Antibody mutants against a bacterial BrnT family toxin

The target, BrnT: MNNKNKFEWDENKRQSNIDKHGIDFEDAIQIFEDRMRVEAPSSQKGEERYITFGVVNEVVLAVVYTNRNNVKRIISARVAHENERRIYYFQE

The starting Fv, numbered sequentially along each chain, its residues marked HC (heavy) or LC (light) and the target's left unmarked: VH: EVQLVESGGGLVQPGGSLRLSCAASGFTNILASYDWVRQAPGKGLEWVADVIYVTGEKIYNQRFKGRFTLSVDRSKNTLYLQMNSLRAEDTAVYYCARDELDDVPEIYWGQGTLVTVSS VL: DIQMTQSPSSLSASVGDRVTITCKASQDIKKYLAWYQQKPGKAPKLLIYSADDLQTGVPSRFSGSGSGTDFTLTISSLQPEDFATYYCQQFYGHPRTFGQGTKVEIK

Structure prediction before any mutation:
Amino acid sequence: MNNKNKFEWDENKRQSNIDKHGIDFEDAIQIFEDRMRVEAPSSQKGEERYITFGVVNEVVLAVVYTNRNNVKRIISARVAHENERRIYYFQE
Amino acid sequence: EVQLVESGGGLVQPGGSLRLSCAASGFTNILASYDWVRQAPGKGLEWVADVIYVTGEKIYNQRFKGRFTLSVDRSKNTLYLQMNSLRAEDTAVYYCARDELDDVPEIYWGQGTLVTVSS
Amino acid sequence: DIQMTQSPSSLSASVGDRVTITCKASQDIKKYLAWYQQKPGKAPKLLIYSADDLQTGVPSRFSGSGSGTDFTLTISSLQPEDFATYYCQQFYGHPRTFGQGTKVEIK
């Protein structure tokens, strides 16, 4: 398993994400194994970010990341709200 | 510059029909939902319907009992609200809103278009 | 339908006052609640999403709190430009529903 070469994050951000959303980044990265996940650019604050909707442990999550030298830097992870789940479950 | 512009409002008799348009321009994020929201003069906001833009899935407020139909023309980046069997209580400003489904949501609103249903 | 009960329906306050508006849902909506500001003749403007997340560009005197059924919008120091009607809206379920609105008037 070579997840450390594919993913990174700020440890303080990981802890605050657990406190706020109940989602550990170490679990959230499983979203990238979901072949049905939906991705789009997120142009917040002028930096290049992506938002991904996919299933982890039978729950649809929203995971925000940026790319840094072929490494995905995880910024946040939360449970998807209804319209985000509608995208995931009703894709054509 | 992003923009939503509603049009198609006007005066119509009870029982009549009207089609509202919401033209979207300048948006680059395809993961969006659109809502129609109305506001009767001097009253609060009332949700009418939504569509998930990329899938075409629509949900309607059952209060209108199928009188309103939402459609999407992706080639024109335009949404339509077909309103049939109009009643006096449908008199309102009709707003189109776009929810960009993002980490920090941006919600854009048009200026609204007035529909008046009166004899 | 999920009923959103907003109070008060109107209030008058002086510049600098702390203003609190409440919104109660008829069922648990978790944190799926938005607050809007609307000025006369204009479209609504999003202030707070997901109960407590301040929208970019909204002054820090605005804050939101709550989860479940009870939610609060607070303006910590009222300014003249805050004259408006405020609405809560749930996006937990369909149909989406709004509170009845709170008109804030500056003395």

All structures and binding outcomes here come from computed models, not from measurement.

1. Q: In the starting design, our reference, HC Asp102 hydrogen-bonds to Ser42 and LC Asp53 forms a salt bridge with Lys20. What do HC p.Asp102Gly and LC p.Asp53Gly do? A: Predicted affinity holds about level, and the reference stays. HC Gly102 only grazes the target and LC Gly53 makes no lasting contact, suggesting that neither original interaction is essential.

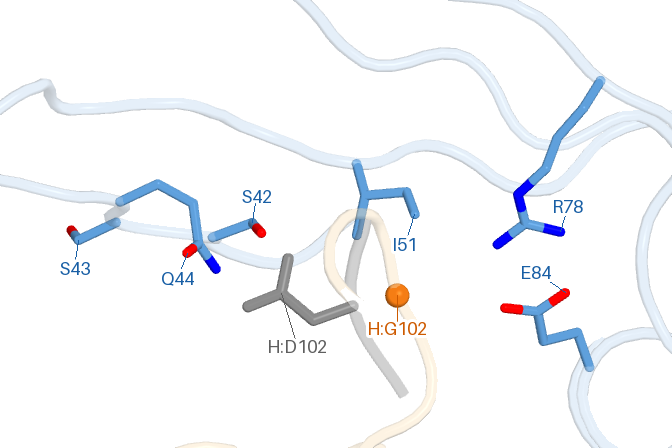
HC p.Asp102Gly near Ser42, Ile51 and Arg78, with the old side chain gray, the new orange and target residues blue. The close-ups each come from a single predicted structure, whose polar contacts are dashed; the text counts only contacts that most of the models share.

2. Q: HC Glu57 in CDR-H2 holds Arg86 by a salt bridge and a backbone hydrogen bond, and touches Phe90. What if HC p.Glu57Tyr accompanies HC p.Asp102Gln, beside Ser42? A: The mutant is predicted to bind far worse. HC Tyr57 rests against Arg86 and Phe90 without those bonds, HC Gln102 skims Ser42, and LC His94 loses its hydrogen bond to Glu82. Since HC 102 tolerated glycine, the missing charge pair is the likelier cause.

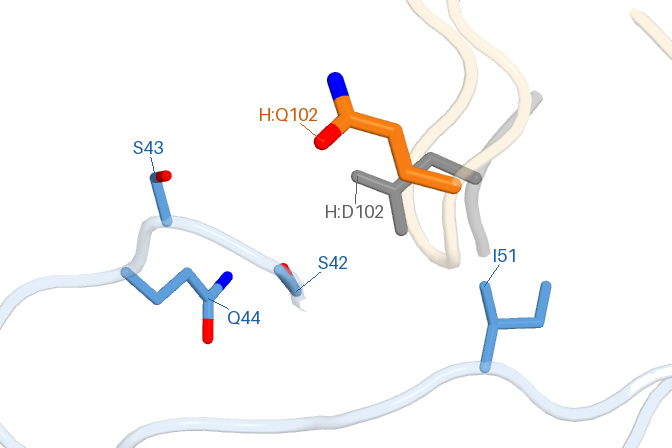
HC p.Asp102Gln beside Ser42, Ser43 and Ile51.

3. Q: In CDR-L3, LC His94 hydrogen-bonds to Glu82 and touches Arg86, while LC Arg96 salt-bridges Glu82 and hydrogen-bonds to Asn83. How do LC p.His94Phe and LC p.Arg96Tyr fare? A: Predicted affinity falls steeply. No reliable complex emerges, so contacts cannot explain this, though aromatic rings plausibly leave Glu82 short of polar partners.

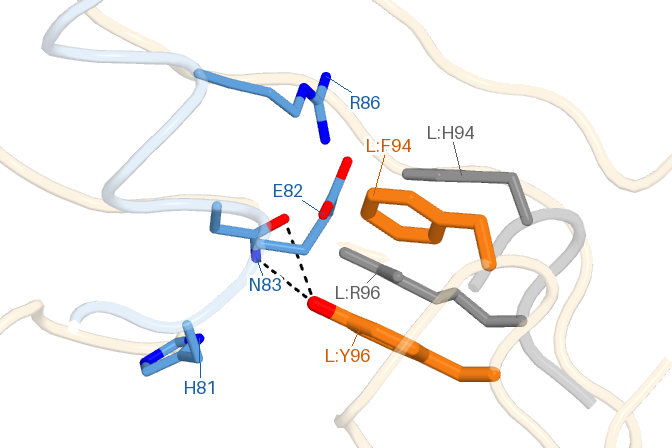
LC p.His94Phe and p.Arg96Tyr with Glu82, Asn83 and Arg86.

4. Q: HC Ile52 lies against Asn83, Arg86 and Ile87, and HC Thr55 against Phe90. What follows from HC p.Ile52Val with HC p.Thr55Phe? A: Binding is less likely, by the model. The shorter valine loses Asn83, while the phenylalanine adds Ile87 and Gln91. Either lost packing or added bulk could be responsible.

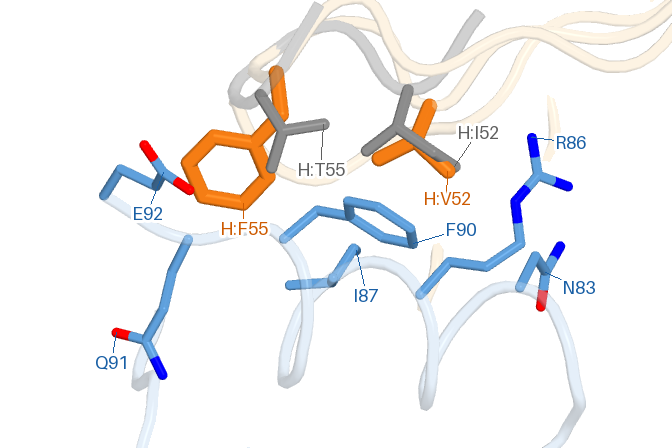
HC p.Ile52Val and p.Thr55Phe with Asn83, Ile87 and Phe90.

5. Q: HC Asp102 bonds to Ser42, and LC Tyr32 leans on His81. What about HC p.Asp102Thr plus LC p.Tyr32Ser? A: Predicted binding scarcely moves, so neither is kept. The threonine still touches Ser42. The serine nearly loses His81, but a new hydrogen bond from LC Ser50 to His81 may compensate.

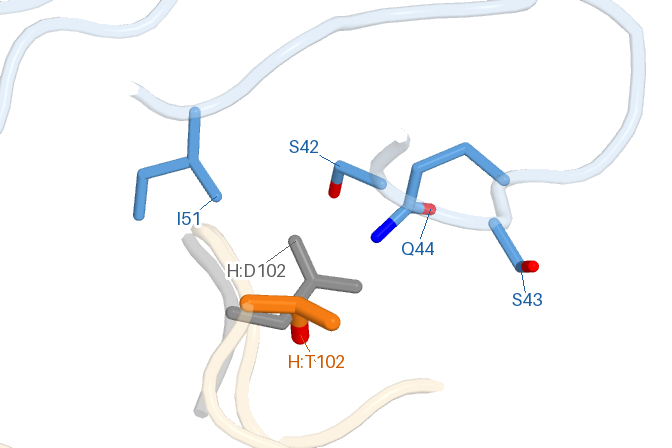
HC p.Asp102Thr next to Ser42 and Ser43.

6. Q: HC Ser33 hydrogen-bonds to Asn83, and HC Leu101 in CDR-H3 contacts Asn83 and Ile87. How does the mutant with HC p.Ser33Asp and HC p.Leu101Phe compare? A: It is predicted to bind worse. The aspartate keeps the bond and the ring adds Phe53 and Glu84, so the new contacts offer little explanation. Burying a charge at HC 33 may be costly.

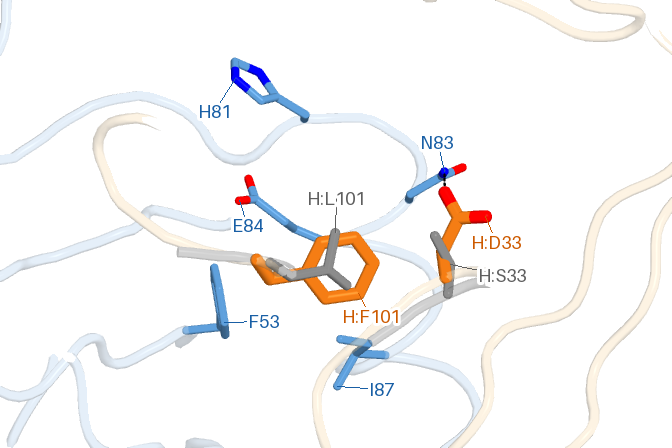
HC p.Ser33Asp and p.Leu101Phe with Phe53, Asn83 and Ile87.

7. Q: HC Lys58 just brushes Arg86, whereas LC Arg96 bonds to Glu82 and Asn83. What comes of HC p.Lys58Trp and LC p.Arg96Lys? A: Predicted affinity falls. The tryptophan remains peripheral, and the lysine makes neither of arginine's bonds. Positive charge alone seems insufficient, perhaps because arginine's longer, forked tip is needed to reach both partners.

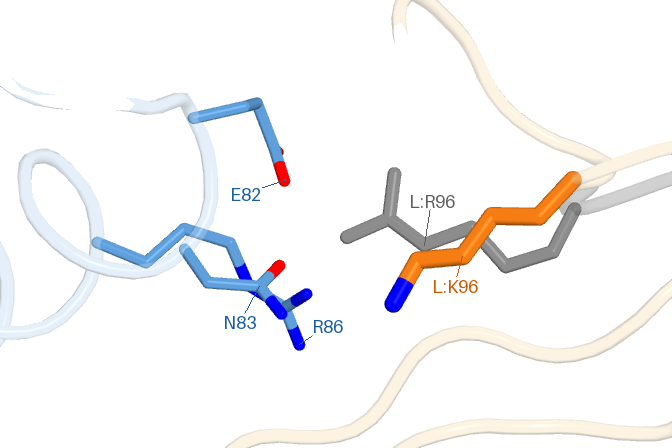
LC p.Arg96Lys with Glu82, Asn83 and Arg86.

8. Q: HC Asp102 bonds to Ser42, and HC Asp103 bonds to Ser76 and touches Val64. What happens with HC p.Asp102Thr and HC p.Asp103Ser? A: The model makes binding less likely. The threonine sits loosely, and the serine keeps Val64 but trades Ser76 for Ser42. As this threonine was tolerated in mutant 5, losing the acid at HC 103, or both acids together, probably matters.

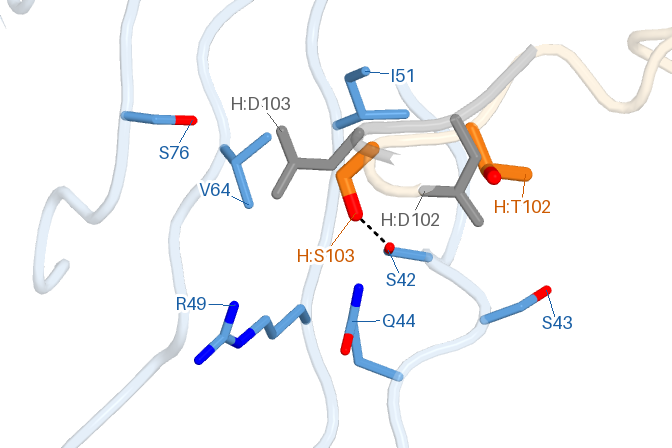
HC p.Asp102Thr and p.Asp103Ser among Ser42, Val64 and Ser76.

9. Q: HC Glu57 pairs with Arg86, and the backbone of HC Val104 bonds to Gln44. What is the effect of HC p.Glu57Leu with HC p.Val104Pro? A: Predicted binding is much worse, with no trustworthy placement on the target. Leucine cannot form a salt bridge and proline restricts the loop's backbone, so either could contribute.

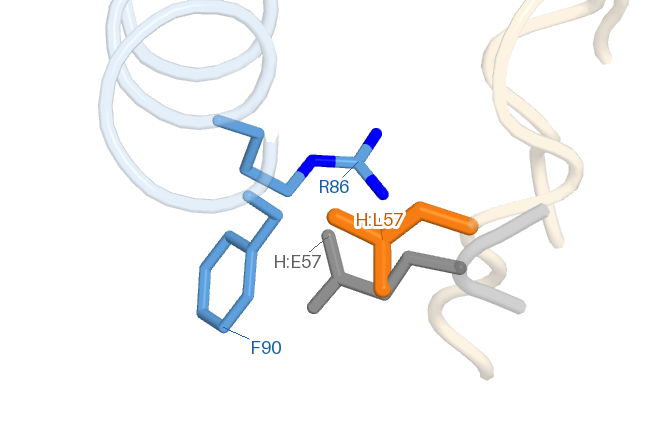
HC p.Glu57Leu with Arg86 and Phe90.

10. Q: HC Asn29 has no stable target contact, while HC Glu57 engages Arg86 and Phe90. Where do HC p.Asn29Met and HC p.Glu57Val lead? A: To a large fall in predicted affinity and another uncertain complex. Tyrosine, leucine and valine at HC 57 all accompany large losses, pointing to a need for the acid, although none is tested alone.

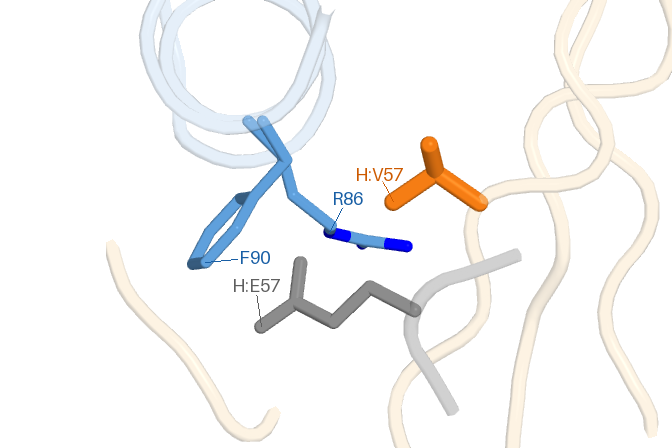
HC p.Glu57Val with Arg86 and Phe90.

11. Q: HC Asp103 contacts Val64 and Ser76, and LC Asp53 pairs with Lys20. What do HC p.Asp103Glu and LC p.Asp53Asn change? A: Predicted affinity is about the same, leaving the reference in place. The longer glutamate gives up Ser76 but reaches Gln44 and salt-bridges Arg49, while the asparagine forfeits the Lys20 bridge. The effects may cancel, or both may be small.

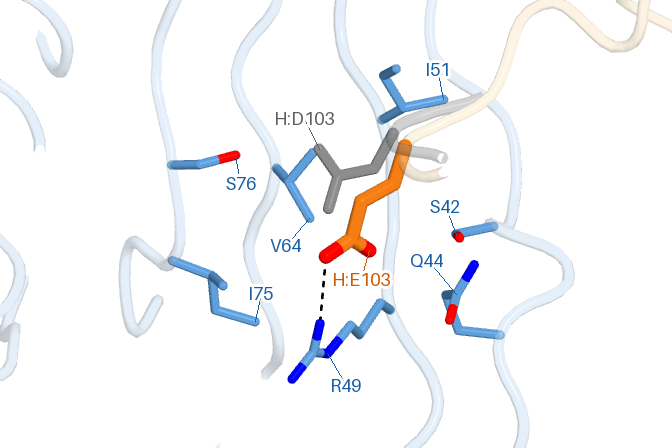
HC p.Asp103Glu among Gln44, Arg49, Val64 and Ser76.

12. Q: HC Leu31 in CDR-H1 sits on Ala40, Phe53 and Ile87. What if HC p.Leu31Phe is combined with HC p.Asp103Glu, beside Val64 and Ser76? A: Predicted affinity rises, and this mutant becomes the reference. The ring extends the contact to Val38 and Glu39, and the glutamate again pairs with Arg49. Fuller coverage of a largely hydrophobic patch probably helps, though the mutations share the credit.

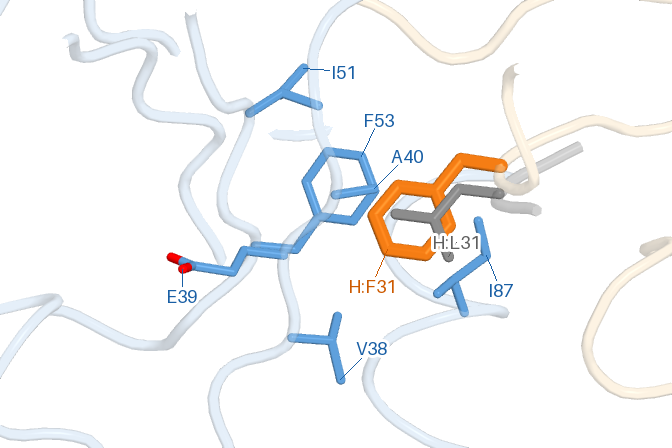
HC p.Leu31Phe with Val38, Ala40, Phe53 and Ile87.

13. Q: HC Asp102 now bonds to Ser42 and Ser43, and LC Arg96 still holds Glu82 and Asn83. How do HC p.Asp102Glu and LC p.Arg96Tyr perform? A: The mutant is far less likely to bind, by the model. The glutamate keeps Ser42 but loses Ser43. The tyrosine hydrogen-bonds to Glu82 and Asn83 but carries no charge. Given the earlier results at LC 96, the lost salt bridge is the main suspect.

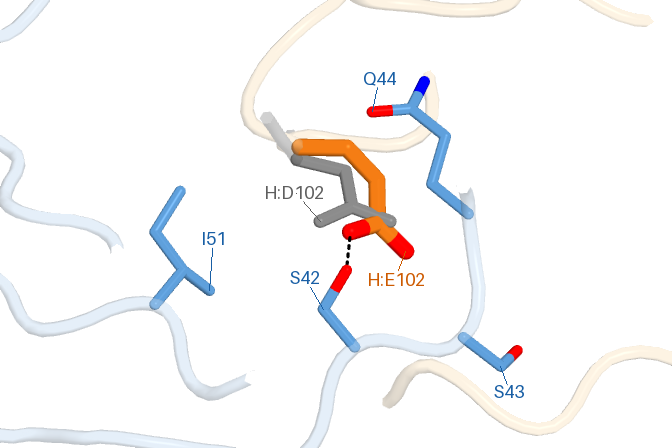
HC p.Asp102Glu beside Ser42, Ser43 and Gln44.

14. Q: HC Phe31 covers the patch around Ala40 and Phe53, and HC Leu101 touches Asn83 and Ile87. What results from HC p.Phe31Leu with HC p.Leu101Phe? A: Predicted affinity falls below the reference. HC Leu31 loses Glu39, while HC Phe101 adds Phe53 and Glu84. A ring at HC 101 apparently cannot stand in for one at HC 31.

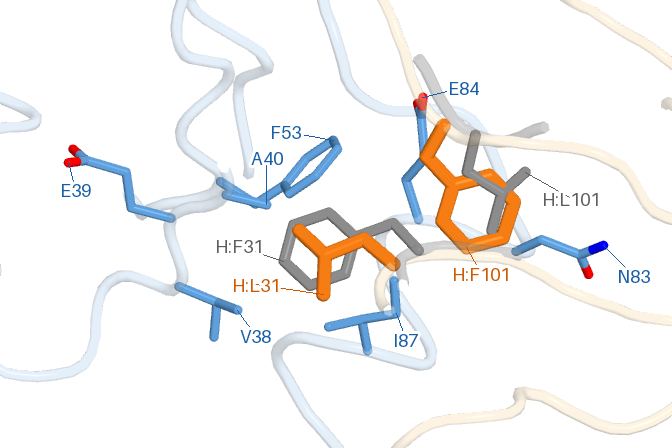
HC p.Phe31Leu and p.Leu101Phe with Glu39, Phe53 and Ile87.

15. Q: HC Ile30 touches Ala40, and HC Ile52 rests on Asn83, Arg86 and Ile87. What about HC p.Ile30Val and HC p.Ile52Gln? A: This pair is predicted to bind worse. The valine keeps Ala40, and the glutamine keeps Arg86 and Ile87 while bonding to the Asn83 backbone. Together with mutant 4, this hints that isoleucine's size and nonpolar surface suit HC 52.

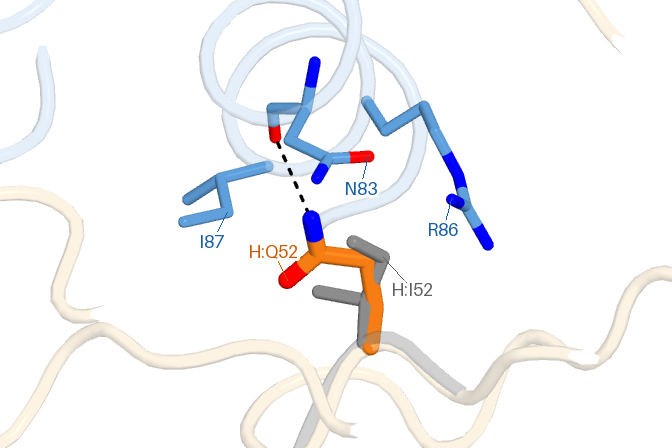
HC p.Ile52Gln with Asn83, Arg86 and Ile87.

16. Q: HC Asn29 now grazes Pro41 and Ser43, and HC Leu101 contacts Asn83 and Ile87. What do HC p.Asn29Phe and HC p.Leu101Phe bring? A: The mutant is predicted to bind better and is the new reference. HC Phe29 settles on Pro41 and Ile51, and HC Phe101 adds His81 and Glu84, although HC Ser33 loses its bond to Asn83. Because HC Phe101 also appears in poorer mutants, the new hydrophobic contact at HC 29 may drive the gain, or the rings may work together.

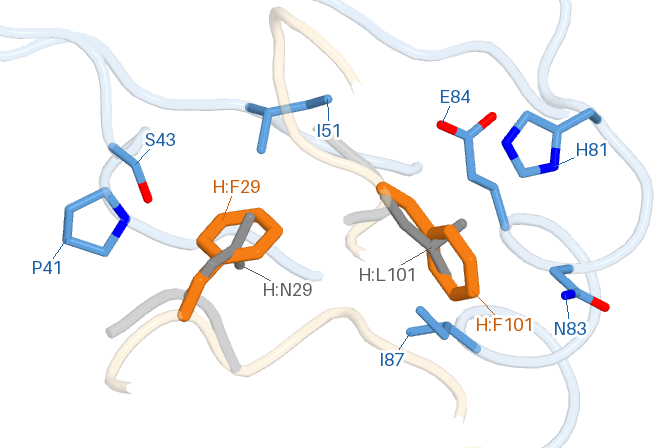
HC p.Asn29Phe and p.Leu101Phe with Pro41, Ile51, His81 and Ile87.

17. Q: HC Asp102 bonds to Ser42 and Ser43, and LC Gly93 lightly touches Glu82. How do HC p.Asp102Glu and LC p.Gly93Ser compare? A: Predicted affinity is essentially unchanged, and the reference stands. The glutamate keeps those bonds and adds Gln44, while the serine stays marginal. This tolerance further implicates LC p.Arg96Tyr in mutant 13.

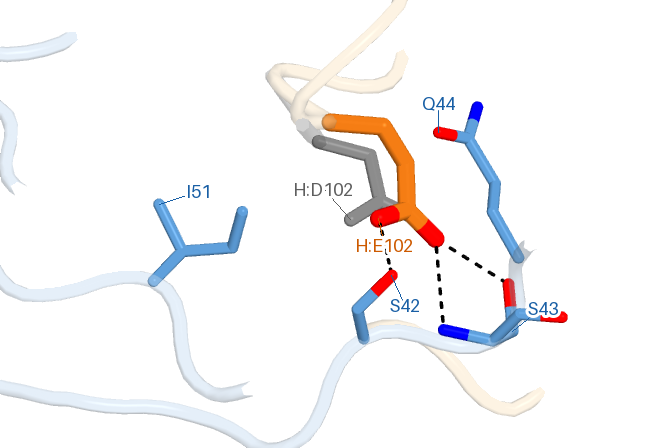
HC p.Asp102Glu with Ser42, Ser43 and Gln44.

The best design is mutant 16, carrying HC p.Asn29Phe, p.Leu31Phe, p.Leu101Phe and p.Asp103Glu. It is predicted to bind far better than the start, with a confidently modelled interface.

Its sequence: VH: EVQLVESGGGLVQPGGSLRLSCAASGFTFIFASYDWVRQAPGKGLEWVADVIYVTGEKIYNQRFKGRFTLSVDRSKNTLYLQMNSLRAEDTAVYYCARDEFDEVPEIYWGQGTLVTVSS VL: DIQMTQSPSSLSASVGDRVTITCKASQDIKKYLAWYQQKPGKAPKLLIYSADDLQTGVPSRFSGSGSGTDFTLTISSLQPEDFATYYCQQFYGHPRTFGQGTKVEIK

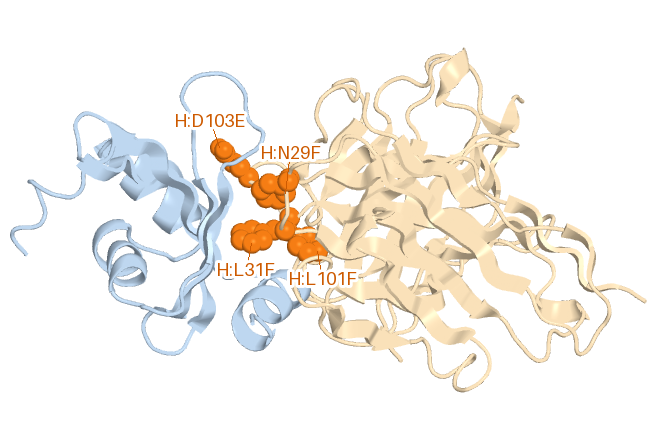
The final complex, target pale blue and binder pale orange, with side chains that differ from the start as orange spheres.

What does this target want? The predictions favor charge pairs on its helix: glutamate at HC 57, alongside HC Asp50, for Arg86, and arginine at LC 96 for Glu82 and Asn83, supported by LC His94. They also favor aromatic rings at HC 29 and HC 31 over the surface formed by Val38, Ala40, Pro41, Ile51 and Phe53. Isoleucine suits HC 52, and an acid suits HC 103, where glutamate reaches Arg49. Phenylalanine at HC 101 is favored only in company with both CDR-H1 rings, while HC 102 and LC 53 appear tolerant.

The predictions argue against uncharged residues at HC 57, tyrosine or even lysine at LC 96, and assuming that extra contacts mean stronger binding. Since every mutant pairs two mutations, these single-position preferences remain inferences.